Scientist: The target is carbon monoxide dehydrogenase, with this sequence: MQFAGQEQVQAPPAVVWAFVQDPQRVAACLPGVQDVQVVGPGELEVTVPLQAGLLRGSLKARVQIVPDEAAGQVHVRIQGGGLGSTLAVNAGANVVDTGDGQTRLDWQGAADLGGPLAKVGGKAMEPRVQSLIARTFRNMSAQIAAGSRLA

The starting minibinder is: SREEELLEFIEELVRNGEEFIRRGDFPAAGFTAALIHMAVEENADVEDEEFRRRSREALRLARRHVAAYLAWRRRERRRNQ

Structure prediction before any mutation:
């Protein structure tokens, strides 16, 4: 499945670039994340619980965040799975200076699903995945703006 | 409405879980039941009575899907002993 969107950030690009250098702060913007472990430069392991009554499981994912300020781009790669499902994401965002001390994030990417997760159907899942990604960027925009006001 | 779209998604997951059980794909039924549980919990504060009623029914069905998965898993362990 493919996804795209935009998010306006009430902070200049320099503040956005400083934020994305901290992978733990970026990961905290993901809704529902239980654990985040930094496992290397720009690399994280995240866990999302999947529970239903006595069934206990989780989705685990390795997340790589690679900022490229010279190109004005941030690249994100996610690989993970759980309970027989797999997930692979290749995504990016253009960090665009819109002037007046503001930044626009133009994000896009693709996700490949496997196992039971793929059986739910790409079209049924697309609006939910799109919403989750948009919420992540909205949370990030809010945290960046809050940090800028304190500065 | 957003609430009706969420209910349609949740109820489609229930139908998929029933089909997985009919086909004997119990791991898929278990995973789908977990998705139903998460979707209902994320919207536990919705006060619309129709939404709450249909969500409770979806959870009831999802618990039966989990029970079927766990029963299958116990049978698999006995066969492998």
């Amino acid at each position: 499945m493919q996804f795209a969107g935009q998010e306006q950030v009430q902070a200049p690009p320099a503040v956005v670039w400083a934020f994305v250098q901290d992978p733990q702060r970026v990961a905290a913007c993901l809704p529902g994340v239980q654990d985040v472990q930094v496992v290397g430069p720009g690399e994280l392991e995240v866990t999302v619980p999947l529970q239903a009554g006595l069934l206990r499981g989780s989705l685990k994912a390795r997340v790589q965040i690679v900022p490229d300020e010279a190109a004005g781009q941030v690249h994100v790669r996610i690989q993970g799975g759980g309970l027989g499902s797999t997930l692979a994401v290749n995504a990016g965002a253009n960090v665009v200076d819109t002037g007046d001390g503001q930044t626009r994030l133009d994000w896009q990417g693709a996700a490949d699903l496997g196992g039971p997760l793929a059986k739910v159907g790409g079209k049924a899942m697309e609006p939910r995945v799109q919403s989750l990604i948009a919420r992540t960027f909205r949370n990030m925009s809010a945290q960046i703006a809050a940090g800028s006001r304190l500065a | 409405s957003r609430e009706e779209e969420l209910l349609e998604f949740i109820e489609e997951l229930v139908r998929n879980g029933e089909e997985f059980i009919r086909r004997g794909d119990f791991p898929a039924a278990g995973f789908t039941a977990a998705l139903i549980h998460m979707a209902v919990e994320e919207n536990a504060d919705v006060e619309d009575e129709e939404f709450r009623r249909r969500s409770r029914e979806a959870l009831r069905l999802a618990r039966r899907h989990v029970a079927a998965y766990l029963a299958w898993r116990r049978r698999e362990r006995r066969r492998n002993q």

Colleague: All structures and binding effects here are computed predictions, not measurements.

Scientist: The first trial is D25G, in a binder loop. The starting design has no reliable placement on the target, so its contacts are unknown. What does the edit do to the interaction?

Colleague: It is predicted to loosen it, so the starting design remains the current lead. The variant can't be placed reliably either, which leaves no contacts to explain the result.

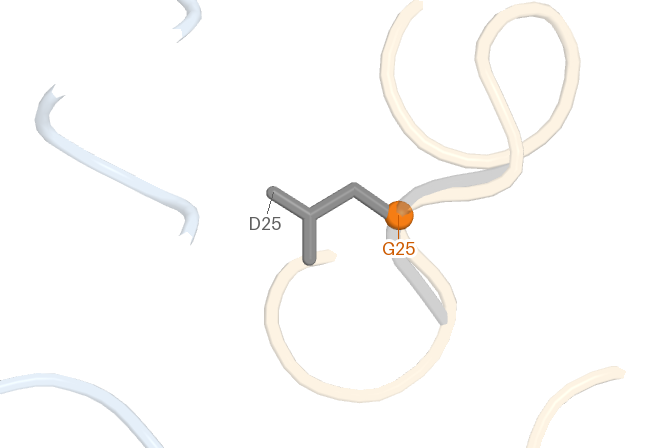
D25G, with the old binder laid onto the new pose and no target residue near enough to draw; close-ups show old side chains gray, new ones orange and target residues blue. These views use one predicted model apiece and draw its polar contacts as dashes; only those that persist from model to model count as bonds in the text.

Scientist: F31M changes a phenylalanine in the binder's second helix, also without known contacts. What is the predicted effect on binding?

Colleague: Improvement, and a large one. The binder now takes a well-defined position, with M31 among target residues L50, L83, P116 and L117. Flexible methionine probably fits this hydrophobic patch where a rigid ring cannot. This becomes the current lead.

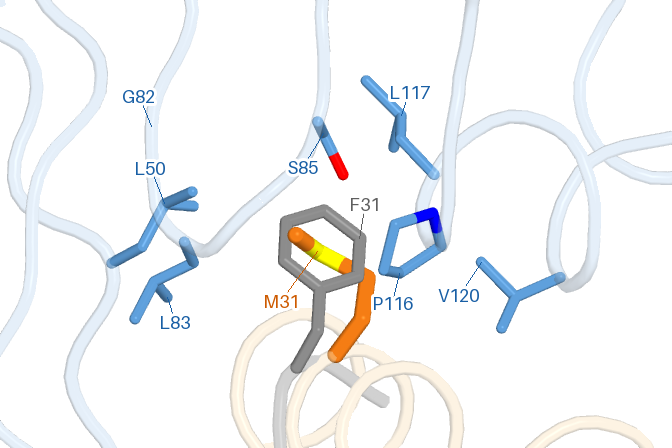
F31M with target residues including L50, L83, P116 and L117.

Scientist: Binder A33, in helix 2, grazes target A52, and binder Y69, in helix 3, rests on target L55. Is binding gained or reduced with A33V/Y69V?

Colleague: Reduced, in the prediction. The valines lie against the same partners, and binder L70 picks up target L55. Crowding at 33 or loss of the ring at 69 could be responsible, but the pair doesn't separate them.

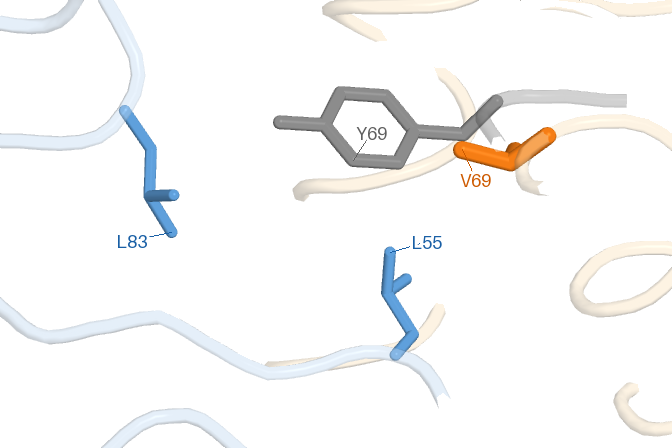
Y69V with target residues L55 and L83.

Scientist: Binder F20, in helix 1, lies against target K119 and V120, while binder L70, in helix 3, meets target L54. How does F20I/L70K affect the interaction?

Colleague: It greatly loosens the modelled interaction, and the binder loses its defined placement. One edit removes an aromatic ring and the other puts a charge beside a target leucine, so either could spoil a nonpolar contact.

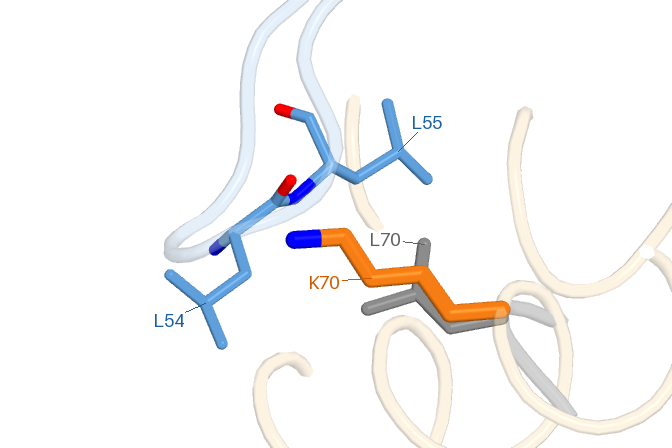
L70K, laid onto the earlier design's pose, with target residues L54 and L55.

Scientist: Binder L6, in helix 1, only brushes target R128. What's the prediction for L6E?

Colleague: Unchanged. E6 forms a salt bridge with target R128, but exposed charges are already well served by water, so pairing them may gain little. The edit isn't kept.

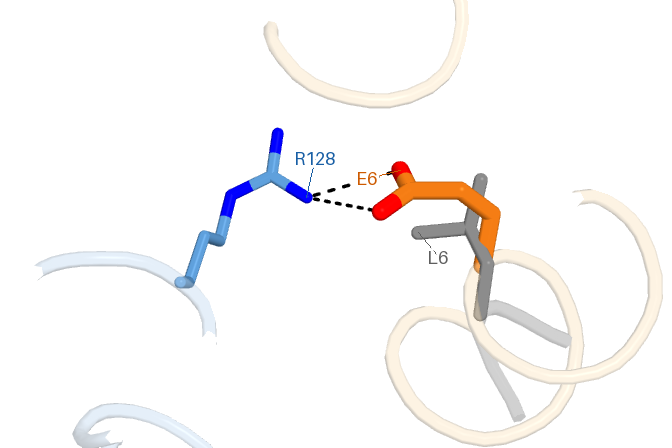
L6E with target residue R128.

Scientist: Binder L35, in helix 2, touches target V120. Does L35F gain or reduce binding?

Colleague: It reduces predicted binding. The ring reaches target L117, V120 and M125, and binder P27 meets target P116. However, binder F20 loses target V120 and binder M31 loses target L117. The larger residue seems to make its contacts at its neighbours' expense.

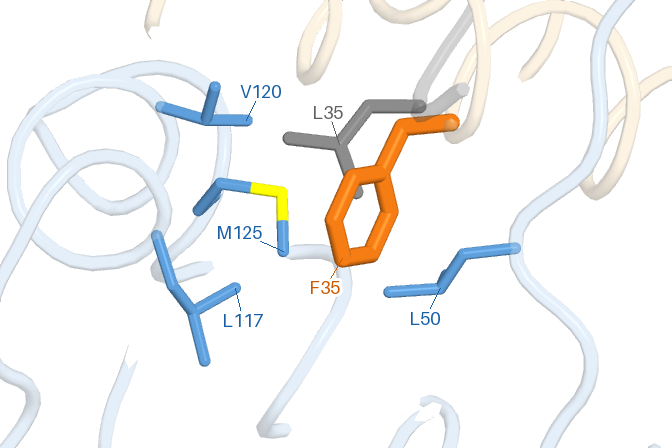
L35F with target residues L50, L117, V120 and M125.

Scientist: In binder helix 1, L6 skims target R128, and F9 sits against target A124, M125 and R128. What does L6F/F9N do to the interaction?

Colleague: It is expected to loosen it. Neither new residue holds a steady contact, although binder P27 and A28 gain target P116 and K119, respectively. Trading the ring at 9 for a small polar group is a plausible cause, but L6F may contribute.

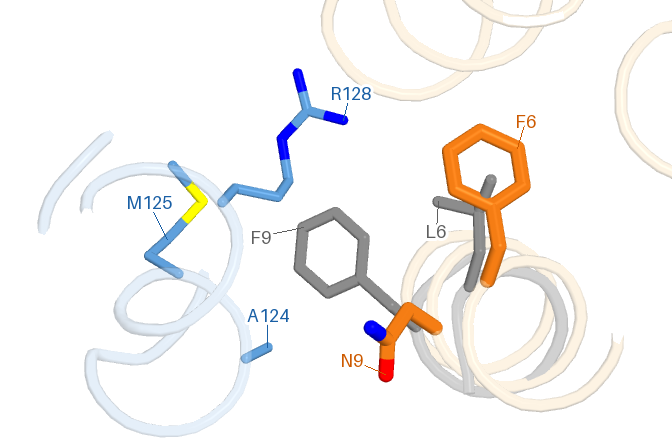
L6F/F9N with target residues A124, M125 and R128.

Scientist: A33Q replaces the binder alanine that lightly touches target A52. What happens to predicted binding?

Colleague: Decline, a steep one, with no dependable bound arrangement left. Glutamine is longer and more polar, and there may be little room for it. That would also fit the earlier pair containing A33V.

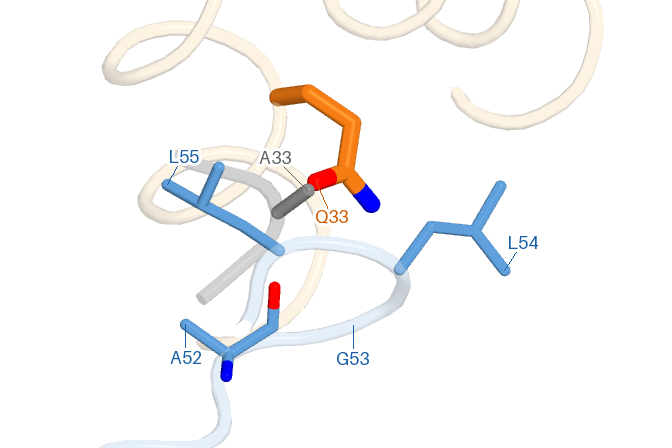
A33Q with target residues A52, G53, L54 and L55.

Scientist: Back to binder F9 and its target partners A124, M125 and R128. Is binding gained or reduced with F9L?

Colleague: Computed binding is reduced. Leucine keeps only target A124, which suggests that being hydrophobic isn't enough here. A broad aromatic ring can probably also lie along the target's arginine side chain.

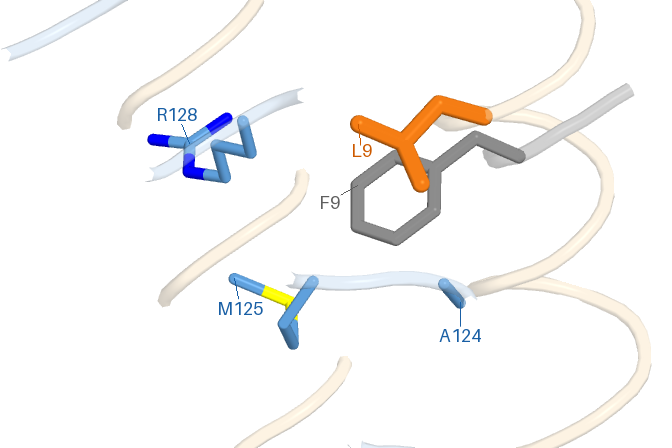
F9L with target residues A124, M125 and R128.

Scientist: Binder A34, in helix 2, contacts target L50. What does A34I do to the interaction?

Colleague: It tightens the predicted interaction. I34 spans target L50 and L55, and binder P27 gains target P116, though binder M31 and M38 let go of target L50. Isoleucine likely fills hydrophobic space that alanine leaves empty. The current lead is now F31M/A34I.

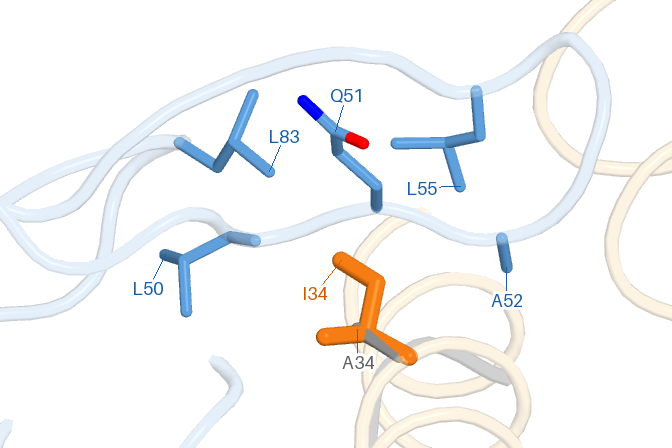
A34I with target residues including L50 and L55.

Scientist: Binder T32, on the same helix, leans on target V120. How would you sum up the prediction for T32Y?

Colleague: Decline. Tyrosine keeps that contact, touches target P116 and hydrogen-bonds to its backbone, but the surroundings shift. Binder F20 trades target V120 for P116, and binder P27 loses that proline. Target K119 gains a contact with binder N16, yet loses its salt bridge to binder D25 and ends up near the like charge of binder R23. The bulky ring probably disrupts more than its hydrogen bond repays.

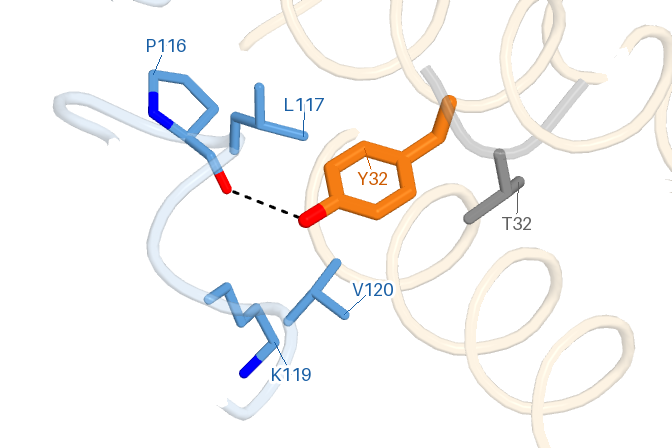
T32Y with target residues P116, L117, K119 and V120.

Scientist: The current lead still has that salt bridge from its loop residue D25 to target K119. Is binding gained or reduced with D25E?

Colleague: Neither; predicted binding is about the same. Glutamate makes the same bridge, so the loop apparently accommodates either length of acid. The binder keeps D25.

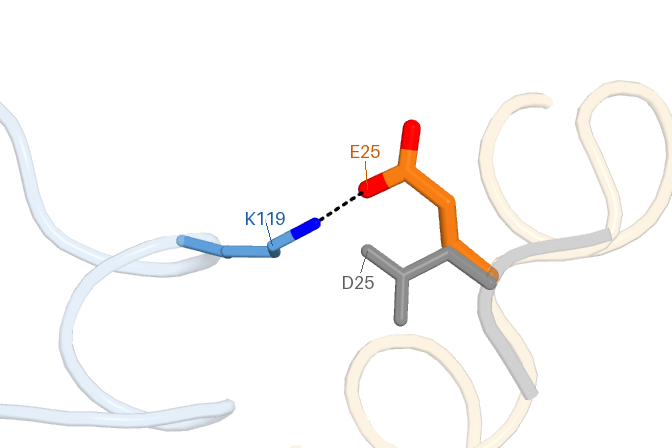
D25E with target residue K119.

Scientist: Binder L13, in helix 1, just reaches target V120, and binder H37, in helix 2, rests against target A52. How does the interaction respond to L13F/H37L?

Colleague: It loosens sharply in the prediction, and the binder can no longer be placed with confidence. Added bulk at 13 or the loss of histidine's flat, polar ring at 37 might be the cause; this trial can't say which.

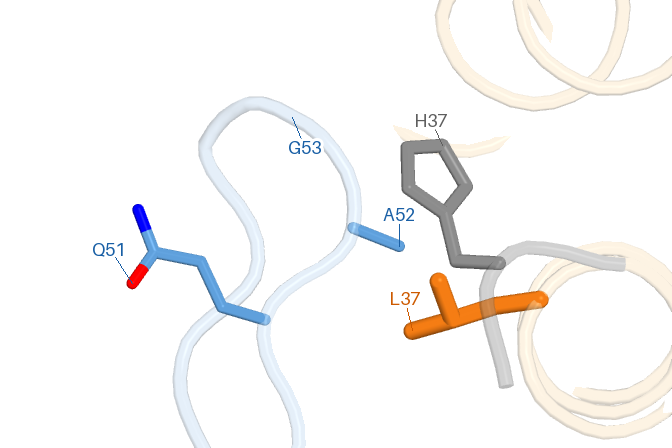
H37L with target residues Q51, A52 and G53.

Scientist: Binder P27, early in helix 2, touches target P116. A verdict on the computed effect of P27D?

Colleague: None, or close to it. Aspartate touches the same target residue, so the contact doesn't seem to need a proline on the binder's side. The current lead stands.

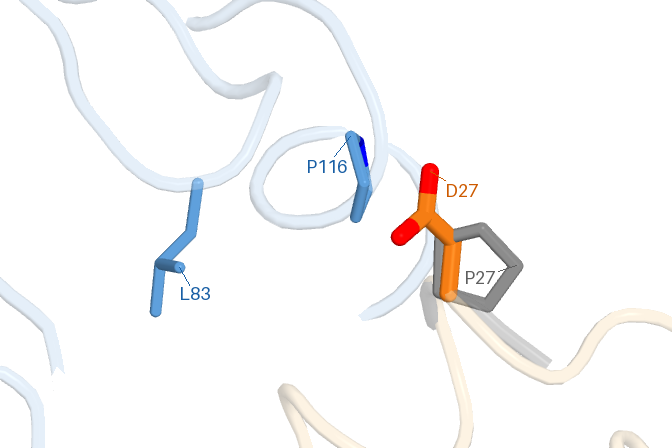
P27D with target residues L83 and P116.

Scientist: And with P27Q, at that same contact with target P116, is binding gained or reduced?

Colleague: Neither, as modelled. Glutamine keeps the contact and hydrogen-bonds to the backbone of target L83. Target V120 also gains a contact from binder L13 and a backbone hydrogen bond from binder N16. Such bonds may merely replace ones made with water. The edit isn't carried forward.

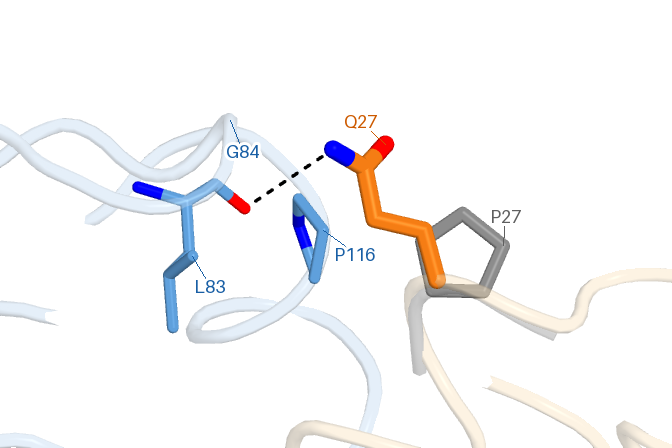
P27Q with target residues L83, G84 and P116.

Scientist: Binder F9 covers target A124, M125 and R128, and binder T32 meets target V120. What does F9Y/T32A do to the interaction?

Colleague: It is predicted to tighten it. Y9 holds target A124 and R128 but not M125, while A32 still meets target V120, so the contacts don't explain the gain. Tyrosine may suit a partly exposed site, and alanine favors a helix more than threonine does, but neither edit can be credited alone. Both join the current lead.

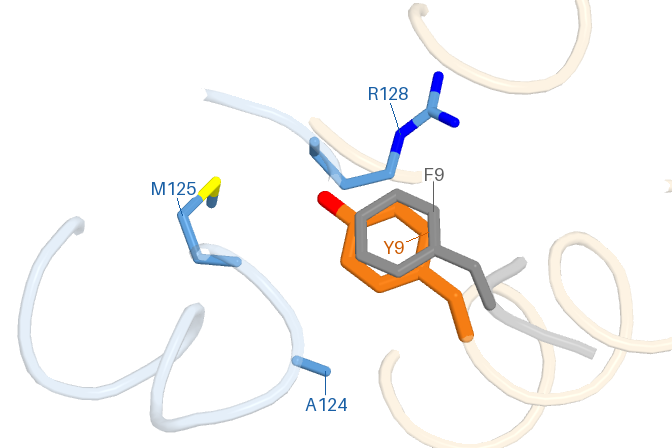
F9Y with target residues A124, M125 and R128.

Scientist: Binder I34 now nestles against target L50, Q51 and L55. What's your word for the predicted consequence of I34G?

Colleague: Decline, by a wide margin. Glycine makes only glancing contact with target L50 and A52. Binder M31 regains target L50 and binder A28 reaches target K119, without making up the loss. Glycine probably empties the hydrophobic space and may also destabilize the helix.

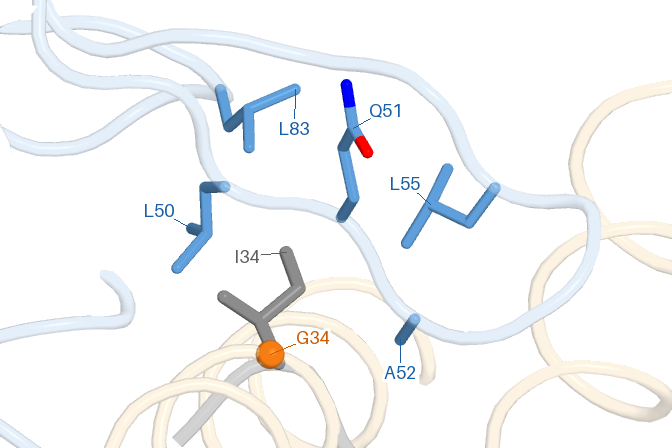
I34G with target residues including L50, Q51, A52 and L55.

Scientist: Binder R73, in helix 3, has no lasting contact with the target. Is binding gained or reduced with R73K?

Colleague: Neither; it is expected to stay about level. Lysine finds no steady partner either and carries the same charge, which likely explains the small effect. R73 stays.

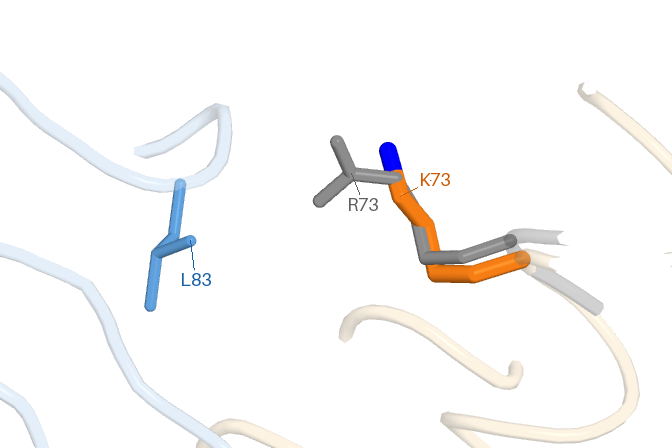
R73K with target residue L83.

Scientist: H37M replaces the binder histidine lying against target A52. What happens to the interaction?

Colleague: The modelled interaction loosens, so the edit is dropped. Methionine still meets target A52, and binder A28 gains target K119, so the contacts offer no clear reason. Histidine's shape or polarity may matter, which would also fit L13F/H37L.

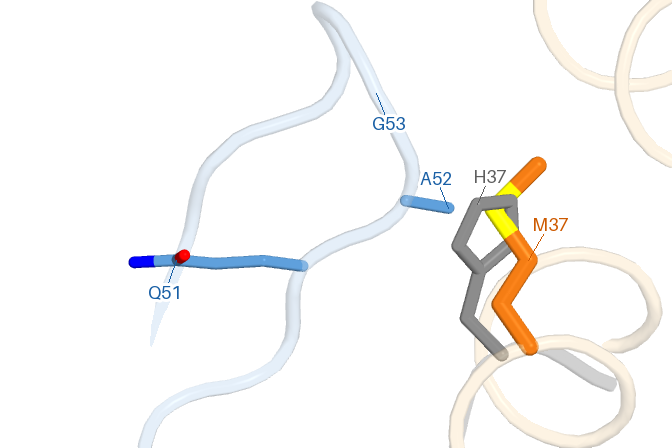
H37M with target residues Q51, A52 and G53.

Scientist: Which design is best overall?

Colleague: F9Y/F31M/T32A/A34I, which ranks far above the start and has a confidently predicted interface. Its sequence is: SREEELLEYIEELVRNGEEFIRRGDFPAAGMAAILIHMAVEENADVEDEEFRRRSREALRLARRHVAAYLAWRRRERRRNQ

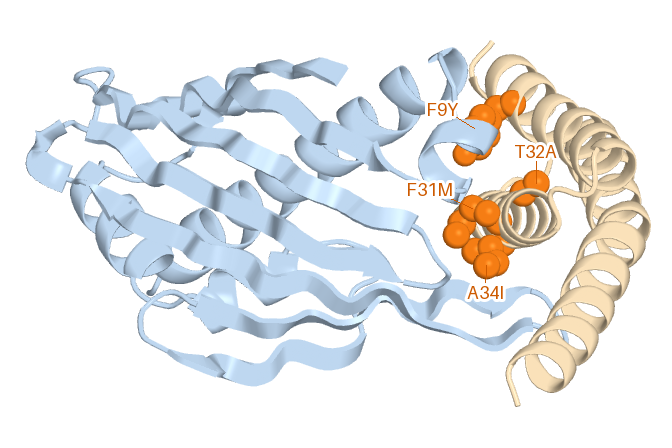
The final complex, with the target pale blue, the binder pale orange and side chains that differ from the start as orange spheres.

Scientist: So what does this target want from a binder?

Colleague: The predictions favor a central helix with carefully sized hydrophobic side chains. That means flexible methionine at 31 against target P116, L117 and V120, isoleucine at 34 against target L50, Q51 and L55, and leucine at 35 against target L117, V120 and M125. Small residues appear to suit binder positions 32 and 33, and histidine is preferred at 37, beside target A52.

Around that helix, they favor an aromatic ring at binder position 9 against target A124 and R128, and an acid at 25 paired with target K119. The best design also sets its F20 against target K119 and V120, and its V66, Y69 and L70 against target A52, L55 and L54, respectively. Its E42 forms a salt bridge with target R128, though no trial isolates what these retained residues contribute.

The predictions argue against aromatic rings at binder positions 31, 32 and 35, glutamine at 33, and glycine at 25 or 34. Extra polar bonds from 6 or 27 bring no clear predicted gain, so a good fit seems to matter more than an added contact.